Interviewer: The target is a bacterial EndoU nuclease domain-containing protein from Actinoplanes, possibly a single domain of it.

Target sequence: MRAALRFLRKTRKRARPDRMNPHFTTHTIGGGHVRPGQPKGSGYHYRPGGDDFPDRRIVPGSKVTHPNGVYEAEPEFFDSTLNPPAGAWKPKAGNGGVSTFFPDDWTPAQVDNAVSGAFKDSTRVSGNKWIGTYNGVTIEGFYNQSGGFTHGWPVP

Starting minibinder sequence: MSELERKLERLREYMSDEKVEKFRATLEEAERDGNFIYLGGLMPAGGPGDYRLTVYYFTPDRVRRFEFPVRLPADERMEEAREELVELVESILE

In silico complex, binder last:
């Protein structure tokens, strides 16, 4: 009850165009592996300021940047259930071990607006996937159960 | 005592009073401004039992990183304590 009310209150406060969706970190940055036993996610698409998070990182030297500032890199995720108590880093399992990332110098609001903006005029690509464009960046994502979207990632 | 106050009191088992108050102040700022906080991780910080709890504060313009030194048991209880701390912090942030 309280968590749901808190999300609703935050959502209502964020009606302005420059405000983030309260699920931004879950949909754009996240994926699995914050806690033991969480499924591996396909997430990690934004490294604000070019910095990794403590529990996810890119392999040094794997970054390949495209002209529009979108880049590809090879993420690793920390899994505390491996080699306990020390834990271990594991590579991303899908997509050949590669993720696409929004430009590091975009603000959180710019990333959130780009995904939301791309979705608004998006078209269905196949199955549960949509594609759209925002400010010269092509963005794909998945629909949620209600016909909205869960998250998006840039396409180089 | 509120549920949040009880949770912050439990947090004192892991970090200094000064850091608990900084954590509280960060929560209050986020609530006041309509921003949110993401648990970034709990990583070893060099010595036995020494860890660093990282929390990210998201605003429309930038991400601020806050780090909180914490101490866990340096023995066989460490994994359980680590899981308990993560669960406690997630509960505070939910």
């Amino acid at each position: 009850m309280r968590a749901a009310l808190r999300f609703l209150r935050k959502t209502r406060k964020r009606a302005r165009p420059d405000r983030m969706n309260p699920h931004f970190t879950t949909h754009t940055i996240g994926g699995g592996h914050v806690r033991p036993g969480q499924p591996k996610g396909s997430g990690y698409h934004y490294r604000p300021g070019g910095d990794d998070f403590p529990d996810r990182r890119i392999v040094p030297g794997s970054k390949v940047t495209h002209p529009n500032g979108v880049y590809e890199a090879e993420p690793e995720f920390f899994d505390s259930t491996l080699n306990p108590p020390a834990g271990a880093w594991k590579p991303k399992a899908g997509n050949g071990g590669v993720s696409t990332f929004f430009p590091d110098d975009w603000t959180p609001a710019q990333v959130d607006n780009a995904v939301s903006g791309a979705f608004k005029d998006s078209t269905r690509v196949s199955g549960n996937k949509w594609i759209g464009t925002y400010n010269g960046v092509t963005i794909e994502g998945f629909y949620n159960q209600s016909g909205g979207f869960t998250h998006g990632w840039p396409v180089p | 005592m509120s549920e949040l106050e009880r949770k912050l009191e439990r947090l004192r088992e892991y970090m200094s009073d000064e850091k608990v108050e900084k954590f509280r102040a960060t929560l209050e700022e986020a609530e006041r401004d309509g921003n949110f906080i993401y648990l970034g991780g709990l990583m070893p910080a060099g010595g036995p039992g020494d860890y660093r709890l990282t929390v990210y504060y998201f605003t429309p313009d930038r991400v601020r990183r806050f780090e909180f030194p914490v101490r866990l048991p340096a023995d066989e209880r460490m994994e359980e304590a680590r899981e308990e701390l993560v669960e406690l912090v997630e509960s505070i942030l939910e």

Designer: Every structure and binding effect here is inferred by computation, not observed.

Interviewer: The first replacement is Met43Val, in the binder's first strand, where methionine rests against target Pro54 and Phe78. What is the predicted net effect on binding?

Designer: Essentially none, so the starting design remains the current lead. The shorter valine keeps Pro54 but loses Phe78, and binder Met78 leaves target Pro85. Those contacts seem dispensable here.

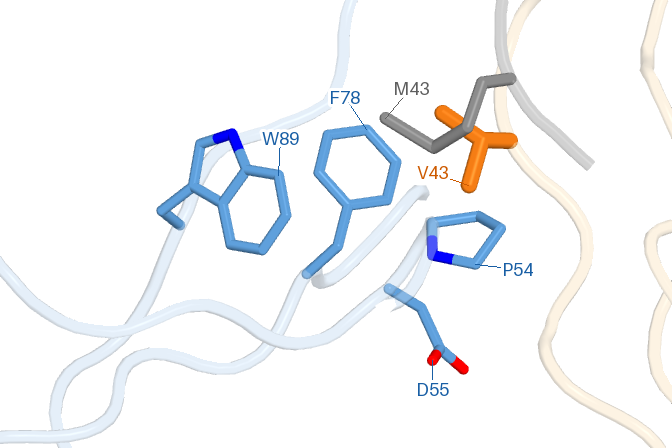
Met43Val near target Pro54 and Phe78, with the old side chain gray, the new one orange and target residues blue. Each close-up shows one of several predicted models, with close polar atoms joined by dashes; only those that persist from model to model count as bonds in the text.

Interviewer: Glu79, in the binder's third helix, only grazes target Ser80. Predict the outcome of Glu79Lys on complex formation.

Designer: It is predicted to be about unaffected, and the current lead stays. The pose shifts, binder Met78 leaves target Pro85, and lysine finds no lasting partner. Neither charge appears useful here.

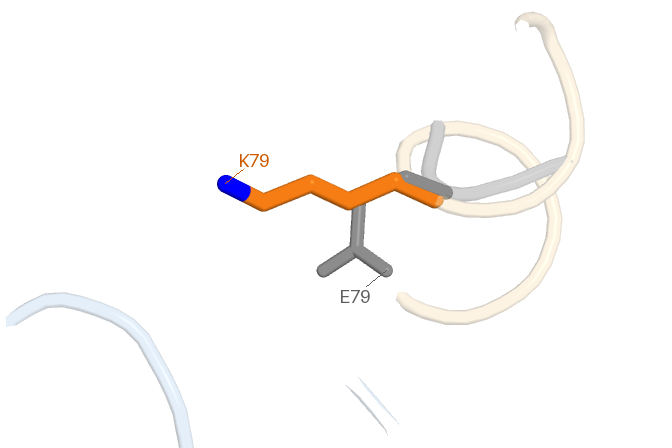
Glu79Lys, with no target residue near enough to be drawn.

Interviewer: Binder Phe36, in the first strand, lies against target Met20, Pro22 and Thr25. Does Phe36Tyr leave predicted binding better or worse?

Designer: Neither, so it is not kept. Tyrosine holds only Pro22 in a shifted pose, while binder Arg82 gains a hydrogen bond to the target's Ser80 backbone. Losses and gains may cancel.

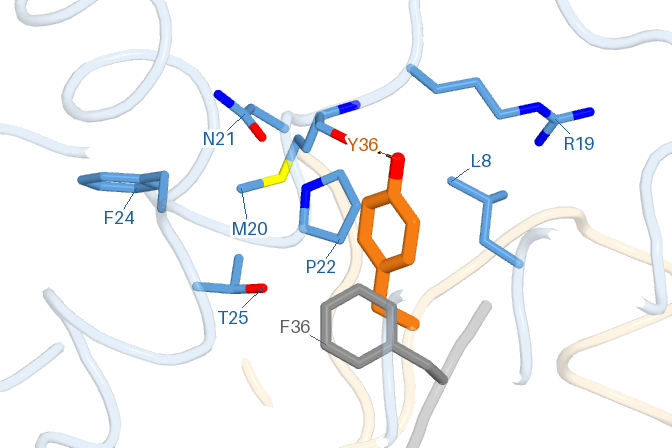
Phe36Tyr beside target Met20, Pro22 and Thr25.

Interviewer: Back at binder Glu79, with its faint touch on target Ser80, what net effect is expected from Glu79Leu?

Designer: A predicted gain in binding, and this mutant becomes the current lead. Leucine settles against target Thr81, and binder Tyr38 picks up target Ile29. A nonpolar side chain can cover threonine's methyl group without the cost of stripping water from a charge, which may explain why leucine helps where lysine does not.

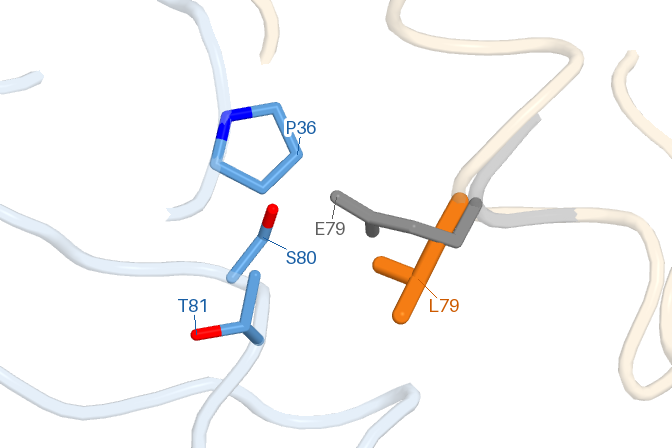
Glu79Leu with target Pro36, Ser80 and Thr81.

Interviewer: Next door, binder Met78 leans on target Pro85. How should Met78Arg affect complex formation?

Designer: It is predicted to be favoured, and Arg78 joins Leu79 in the current lead. Arginine leans on the same proline, so the contacts don't explain the gain. Possibly its long stem replaces methionine's while its charged tip suits the surrounding water.

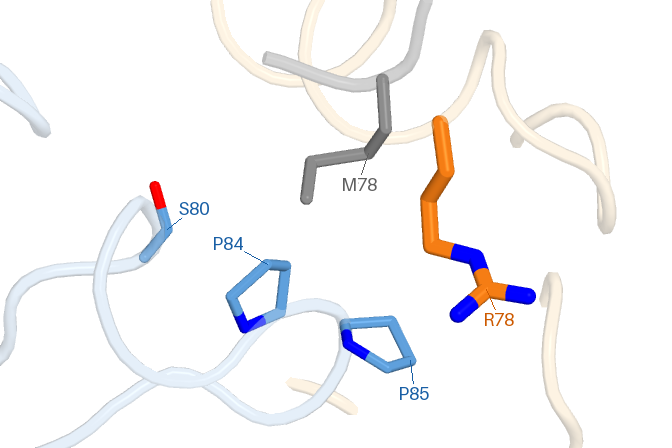
Met78Arg near target Ser80, Pro84 and Pro85.

Interviewer: Now Thr26His, Tyr56Met, Glu83Ala and Glu94Arg together. Binder Thr26, in the second helix, has no regular partner. Tyr56, in the second strand, covers target Phe53 and Pro54. Glu83, in the third helix, brushes target Pro36 and Thr81, and the terminal Glu94 backbone hydrogen-bonds to target Arg6. Better or worse?

Designer: Better, by prediction, and all are carried forward. His26 and Arg94 make no lasting contact, Met56 keeps Phe53, and Ala83 nestles against Pro36. Binder Tyr38 trades target Ile29 for Gly30 and a hydrogen bond to the Gly31 backbone. The binder's Leu39 backbone bonds to target His33, while binder Phe58 loses target Met20. Closer seating of the first strand may be the benefit, but no single replacement can be credited.

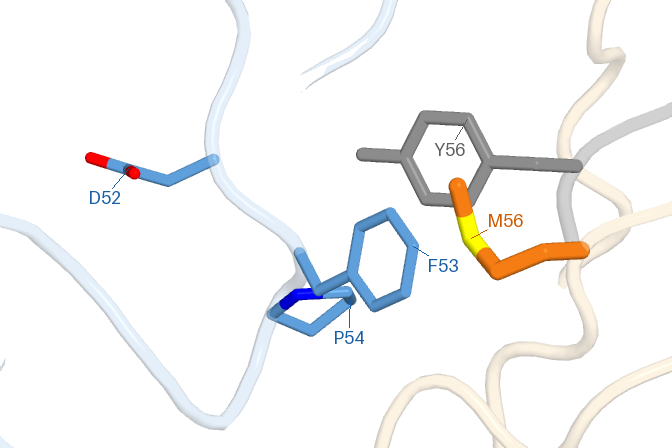
Tyr56Met with target Asp52, Phe53 and Pro54.

Interviewer: The next mutant combines Pro44Lys, Leu79Glu, Glu87Gln and Glu90Asp. Binder Pro44, in the first strand, meets target Phe78, and Leu79 covers target Ser80 and Thr81. Further along the third helix, Glu87 grazes target Arg35 and Glu90 forms a salt bridge with it. What is the predicted net effect?

Designer: A loss in binding, so the current lead stands. Asp90 keeps the bridge, but Lys44 and Glu79 make only glancing contacts and Gln87 none that last. Binder Tyr38 loses its bond to target Gly31, and binder Met43 loses target Trp89. Undoing the helpful leucine probably contributes, though the others may too.

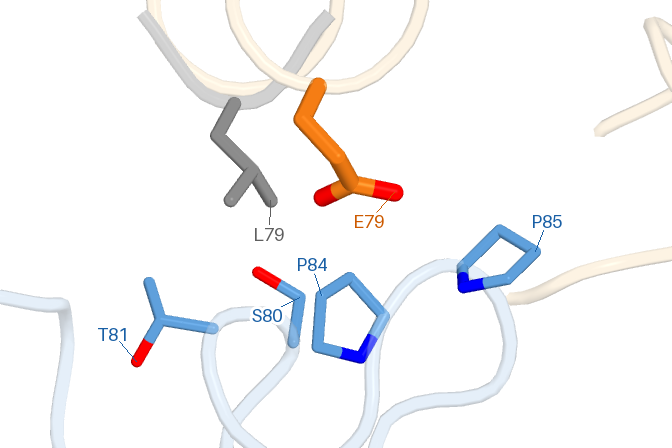
Leu79Glu near target Ser80, Thr81, Pro84 and Pro85.

Interviewer: Consider Arg32Val, Gly34Pro, Tyr38Met and Leu39Ile. Binder Arg32, in the second helix, and Gly34, in the following loop, skim target Arg19, with Gly34 also near Met20. In the first strand, Tyr38 engages target Gly30, Gly31, His33 and Phe53, while Leu39 lies against His33 and bonds to it through its backbone. What happens to complex formation?

Designer: It is predicted to be disfavoured, and none is kept. Met38 retains only Phe53, and the other new residues lose touch with the target. The strand's lost hold around His33 is a plausible cause, though the replacements cannot be separated.

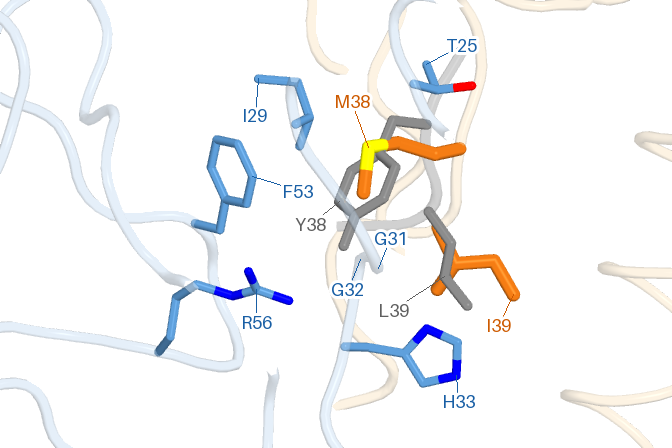
Tyr38Met and Leu39Ile near target Gly31, His33 and Phe53.

Interviewer: Take Leu39Gln alone, at that same contact with target His33. Is predicted binding better or worse?

Designer: Far worse, and it is dropped. The pose shifts and glutamine meets target Phe53 instead. Binder Phe36 loses target Pro22 and Thr25, and Tyr38 loses target Gly30, although binder Val63 gains target Pro108. Glutamine could form the same backbone bond, so leucine's shape and nonpolar character probably help position the strand.

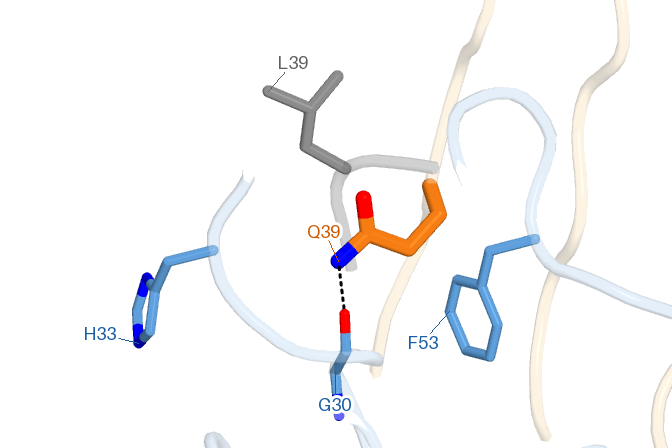
Leu39Gln with target Gly30, His33 and Phe53.

Interviewer: Binder Leu79 sits against target Ser80 and Thr81. What net effect is predicted for Leu79Ile?

Designer: A loss, so leucine stays. Isoleucine contacts target Pro84 instead, binder Phe58 loses target Thr25, and the salt bridge from binder Glu90 to target Arg35 disappears. Branching nearer the backbone may fit this helical site less well.

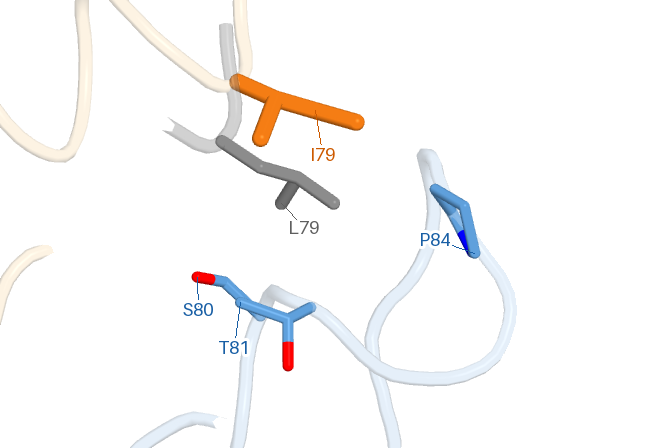
Leu79Ile beside target Ser80, Thr81 and Pro84.

Interviewer: A helical turn away, binder Arg82 lies along target Ser80 and hydrogen-bonds to it. Predict the outcome of Arg82Asn.

Designer: Complex formation is predicted to be strongly disfavoured, and arginine stays. Asparagine scarcely reaches Ser80, and the pose moves. Binder Tyr38, Phe58 and Leu79 lose their links to target Gly31, Thr25 and Ser80, respectively. Arginine's reach seems to steady much of the interface.

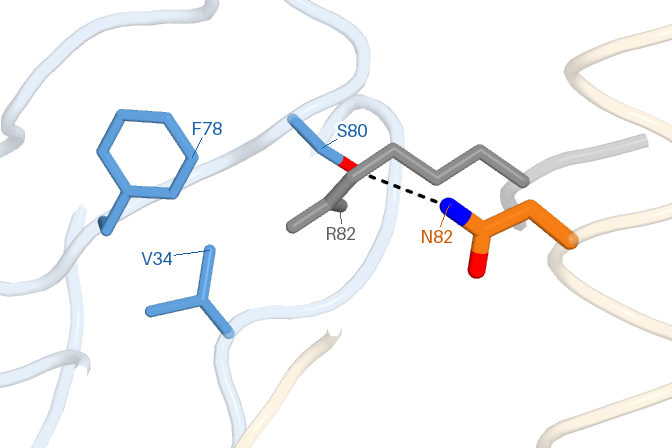
Arg82Asn near target Val34, Phe78 and Ser80.

Interviewer: Binder Gly41, in the first strand, lightly touches target Pro54 and Asp55. Is Gly41Tyr expected to bind better or worse?

Designer: Worse in the prediction, so it is set aside. Tyrosine contacts target Arg6, Phe53, Pro54 and Asp55, but in a different pose. The original arrangement probably has no room for the ring, so extra contacts need not mean a better fit.

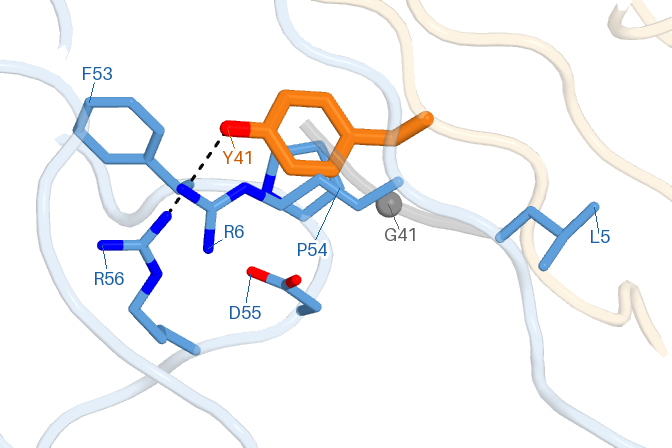
Gly41Tyr with target Arg6, Phe53, Pro54 and Asp55.

Interviewer: Next come Asp33Leu, Leu39Asn, Pro44Ala and Arg62Glu. Binder Asp33, in the second helix, brushes target Arg19, and Arg62, in the third strand, brushes target Pro108. Leu39 holds target His33, and Pro44 meets target Phe78. What is the net effect?

Designer: A large predicted loss, leaving the current lead unchanged. No reliable arrangement emerges, so new contacts cannot be read. A polar residue at position 39 is a suspect, given the glutamine result, but is not isolated here.

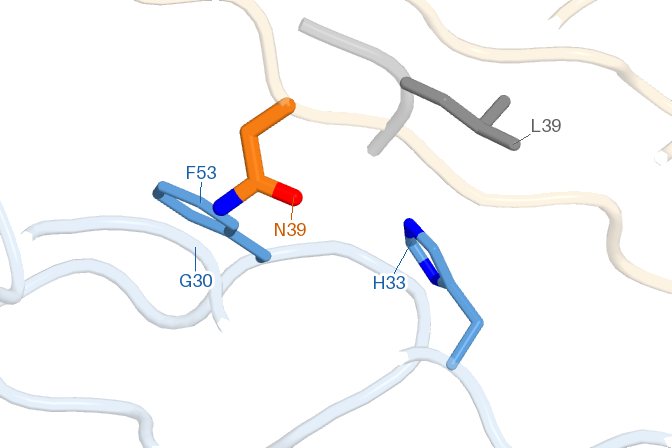
Leu39Asn overlaid on the earlier pose, near target Gly30, His33 and Phe53.

Interviewer: What does Leu79Phe do to complex formation, in place of the binder leucine covering target Ser80 and Thr81?

Designer: It is predicted to be disfavoured, and is not adopted. The ring lies against target Pro84 and Pro85 instead. Like isoleucine, it is nonpolar yet misses Ser80 and Thr81, suggesting that shape matters as well as hydrophobicity.

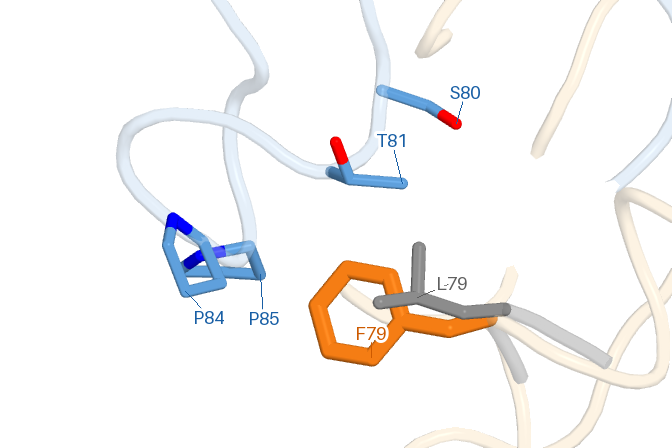
Leu79Phe near target Ser80, Thr81, Pro84 and Pro85.

Interviewer: Now Leu39Met, Pro44Thr, Ala83Gln and Val86Leu. Binder Leu39 and Pro44 contact target His33 and Phe78, respectively. In the third helix, Ala83 meets target Pro36 and Val86 skims target Arg35. Better or worse?

Designer: Predicted binding is far worse, and the current lead stays. In a different pose, Met39 meets target Phe7 and Phe53, Thr44 has no stable partner, Leu86 rests on target Arg6, and Gln83 grazes it. Several original contacts vanish together, so the cause is uncertain.

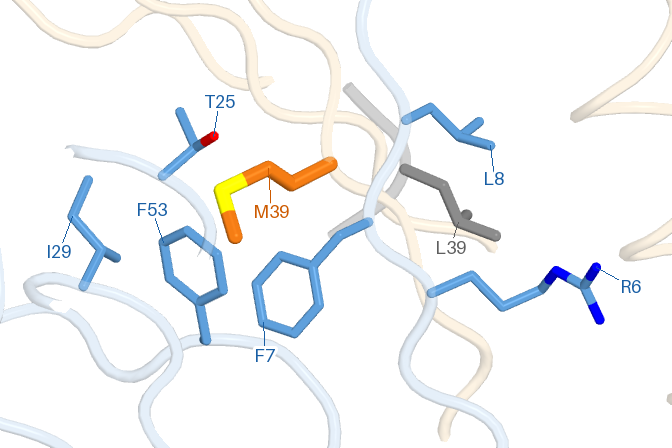
Leu39Met with target Arg6, Phe7 and Phe53.

Interviewer: Another mutant carries Asp33Glu, Leu39Gln, Asp61Pro and Arg65Tyr. Binder Asp33 grazes target Arg19, Leu39 holds target His33, and loop residue Asp61 skims target Thr107 and Pro108. Arg65, in the third strand, hydrogen-bonds to the target's Asp52 backbone. What net effect is expected?

Designer: A large predicted loss, so nothing carries forward. The complex cannot be placed with confidence. Leu39Gln is very damaging alone and could suffice, which leaves the others' effects unknown.

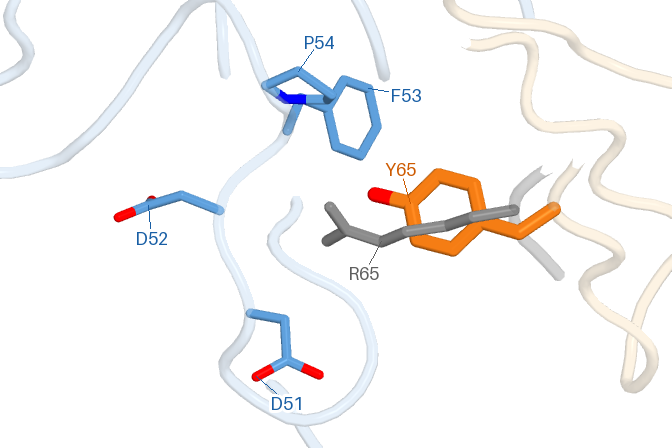
Arg65Tyr overlaid on the earlier pose, near target Asp52 and Phe53.

Interviewer: Binder Arg62 makes just a glancing contact with target Pro108. Predict the outcome of Arg62Tyr.

Designer: Complex formation is predicted to be about unaffected, and the current lead stays. Tyrosine only skims target Arg9 and Pro108, as might be expected at the rim of an interface.

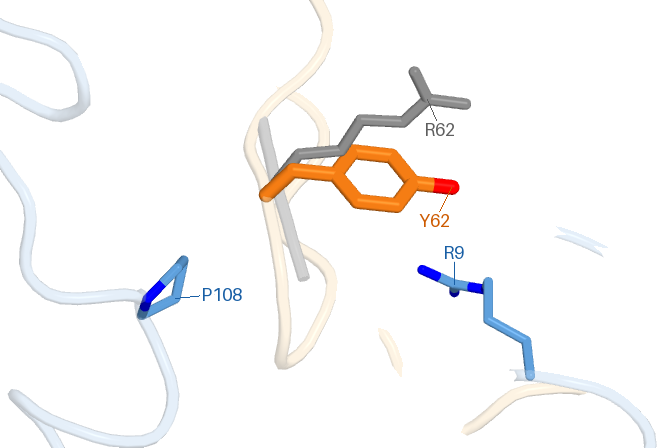
Arg62Tyr near target Arg9 and Pro108.

Interviewer: Binder Tyr38 lies against target Gly30, His33 and Phe53 and hydrogen-bonds to the Gly31 backbone. Does Tyr38Glu leave binding better or worse?

Designer: Neither; predicted binding looks about equal, so tyrosine stays. Glutamate forms a salt bridge with target Arg56. The binder's Leu39 backbone switches from target His33 to Arg56, and binder Glu90 hydrogen-bonds to His33. This polar network apparently compensates for the ring.

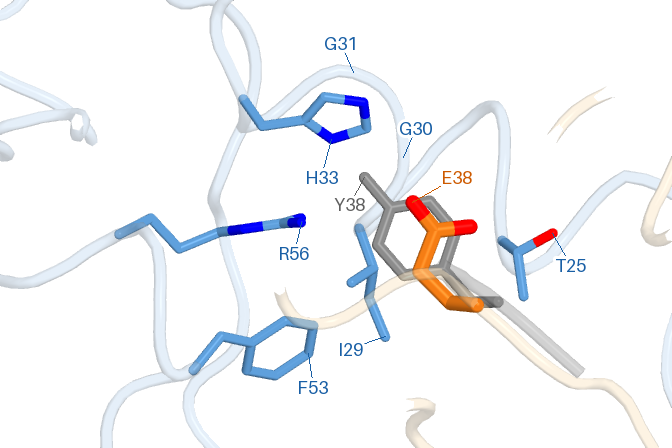
Tyr38Glu with target Gly31, His33, Phe53 and Arg56.

Interviewer: Which design is best overall?

Designer: The one carrying Thr26His, Tyr56Met, Met78Arg, Glu79Leu, Glu83Ala and Glu94Arg. It is predicted to bind far better than the start, with a confidently modelled interface.

Final sequence: MSELERKLERLREYMSDEKVEKFRAHLEEAERDGNFIYLGGLMPAGGPGDYRLTVMYFTPDRVRRFEFPVRLPADERRLEARAELVELVESILR

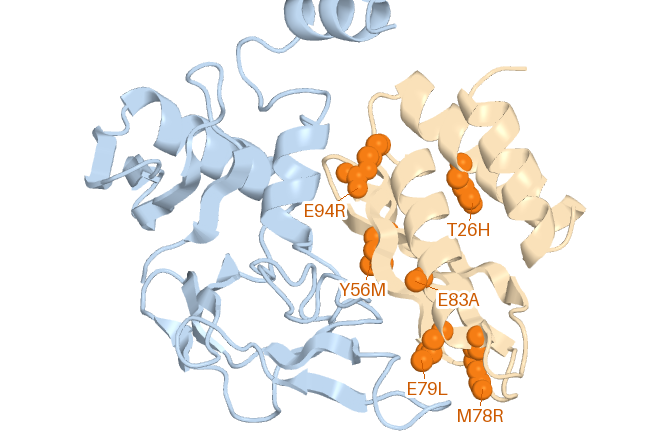
The final complex, with the target pale blue, the binder pale orange and the changed side chains as orange spheres.

Interviewer: What does this target want from a binder?

Designer: The predictions favour a largely nonpolar sheet face with a helix alongside. The clearest binder preferences are Leu39 against target His33, a long hydrogen-bonding Arg82 at target Ser80, Leu79 over target Ser80 and Thr81, and room at Gly41. Arginine is preferred to methionine at position 78.

Supporting contacts, less directly tested, place binder Phe36 and Phe58 around target Thr25, Met56 on target Phe53, Ala83 on target Pro36, and an acidic residue 90 at target Arg35. The binder's Gly40 backbone bonds to target Asp55, and its Pro60 backbone to target Thr107 and Ala109. Binder positions 36, 38, 43 and 62 each tolerate the alternative tried singly.

The predictions argue against replacing Leu39, especially with a polar residue, shortening Arg82, adding bulk at position 41, or putting a charged, beta-branched or aromatic side chain at position 79.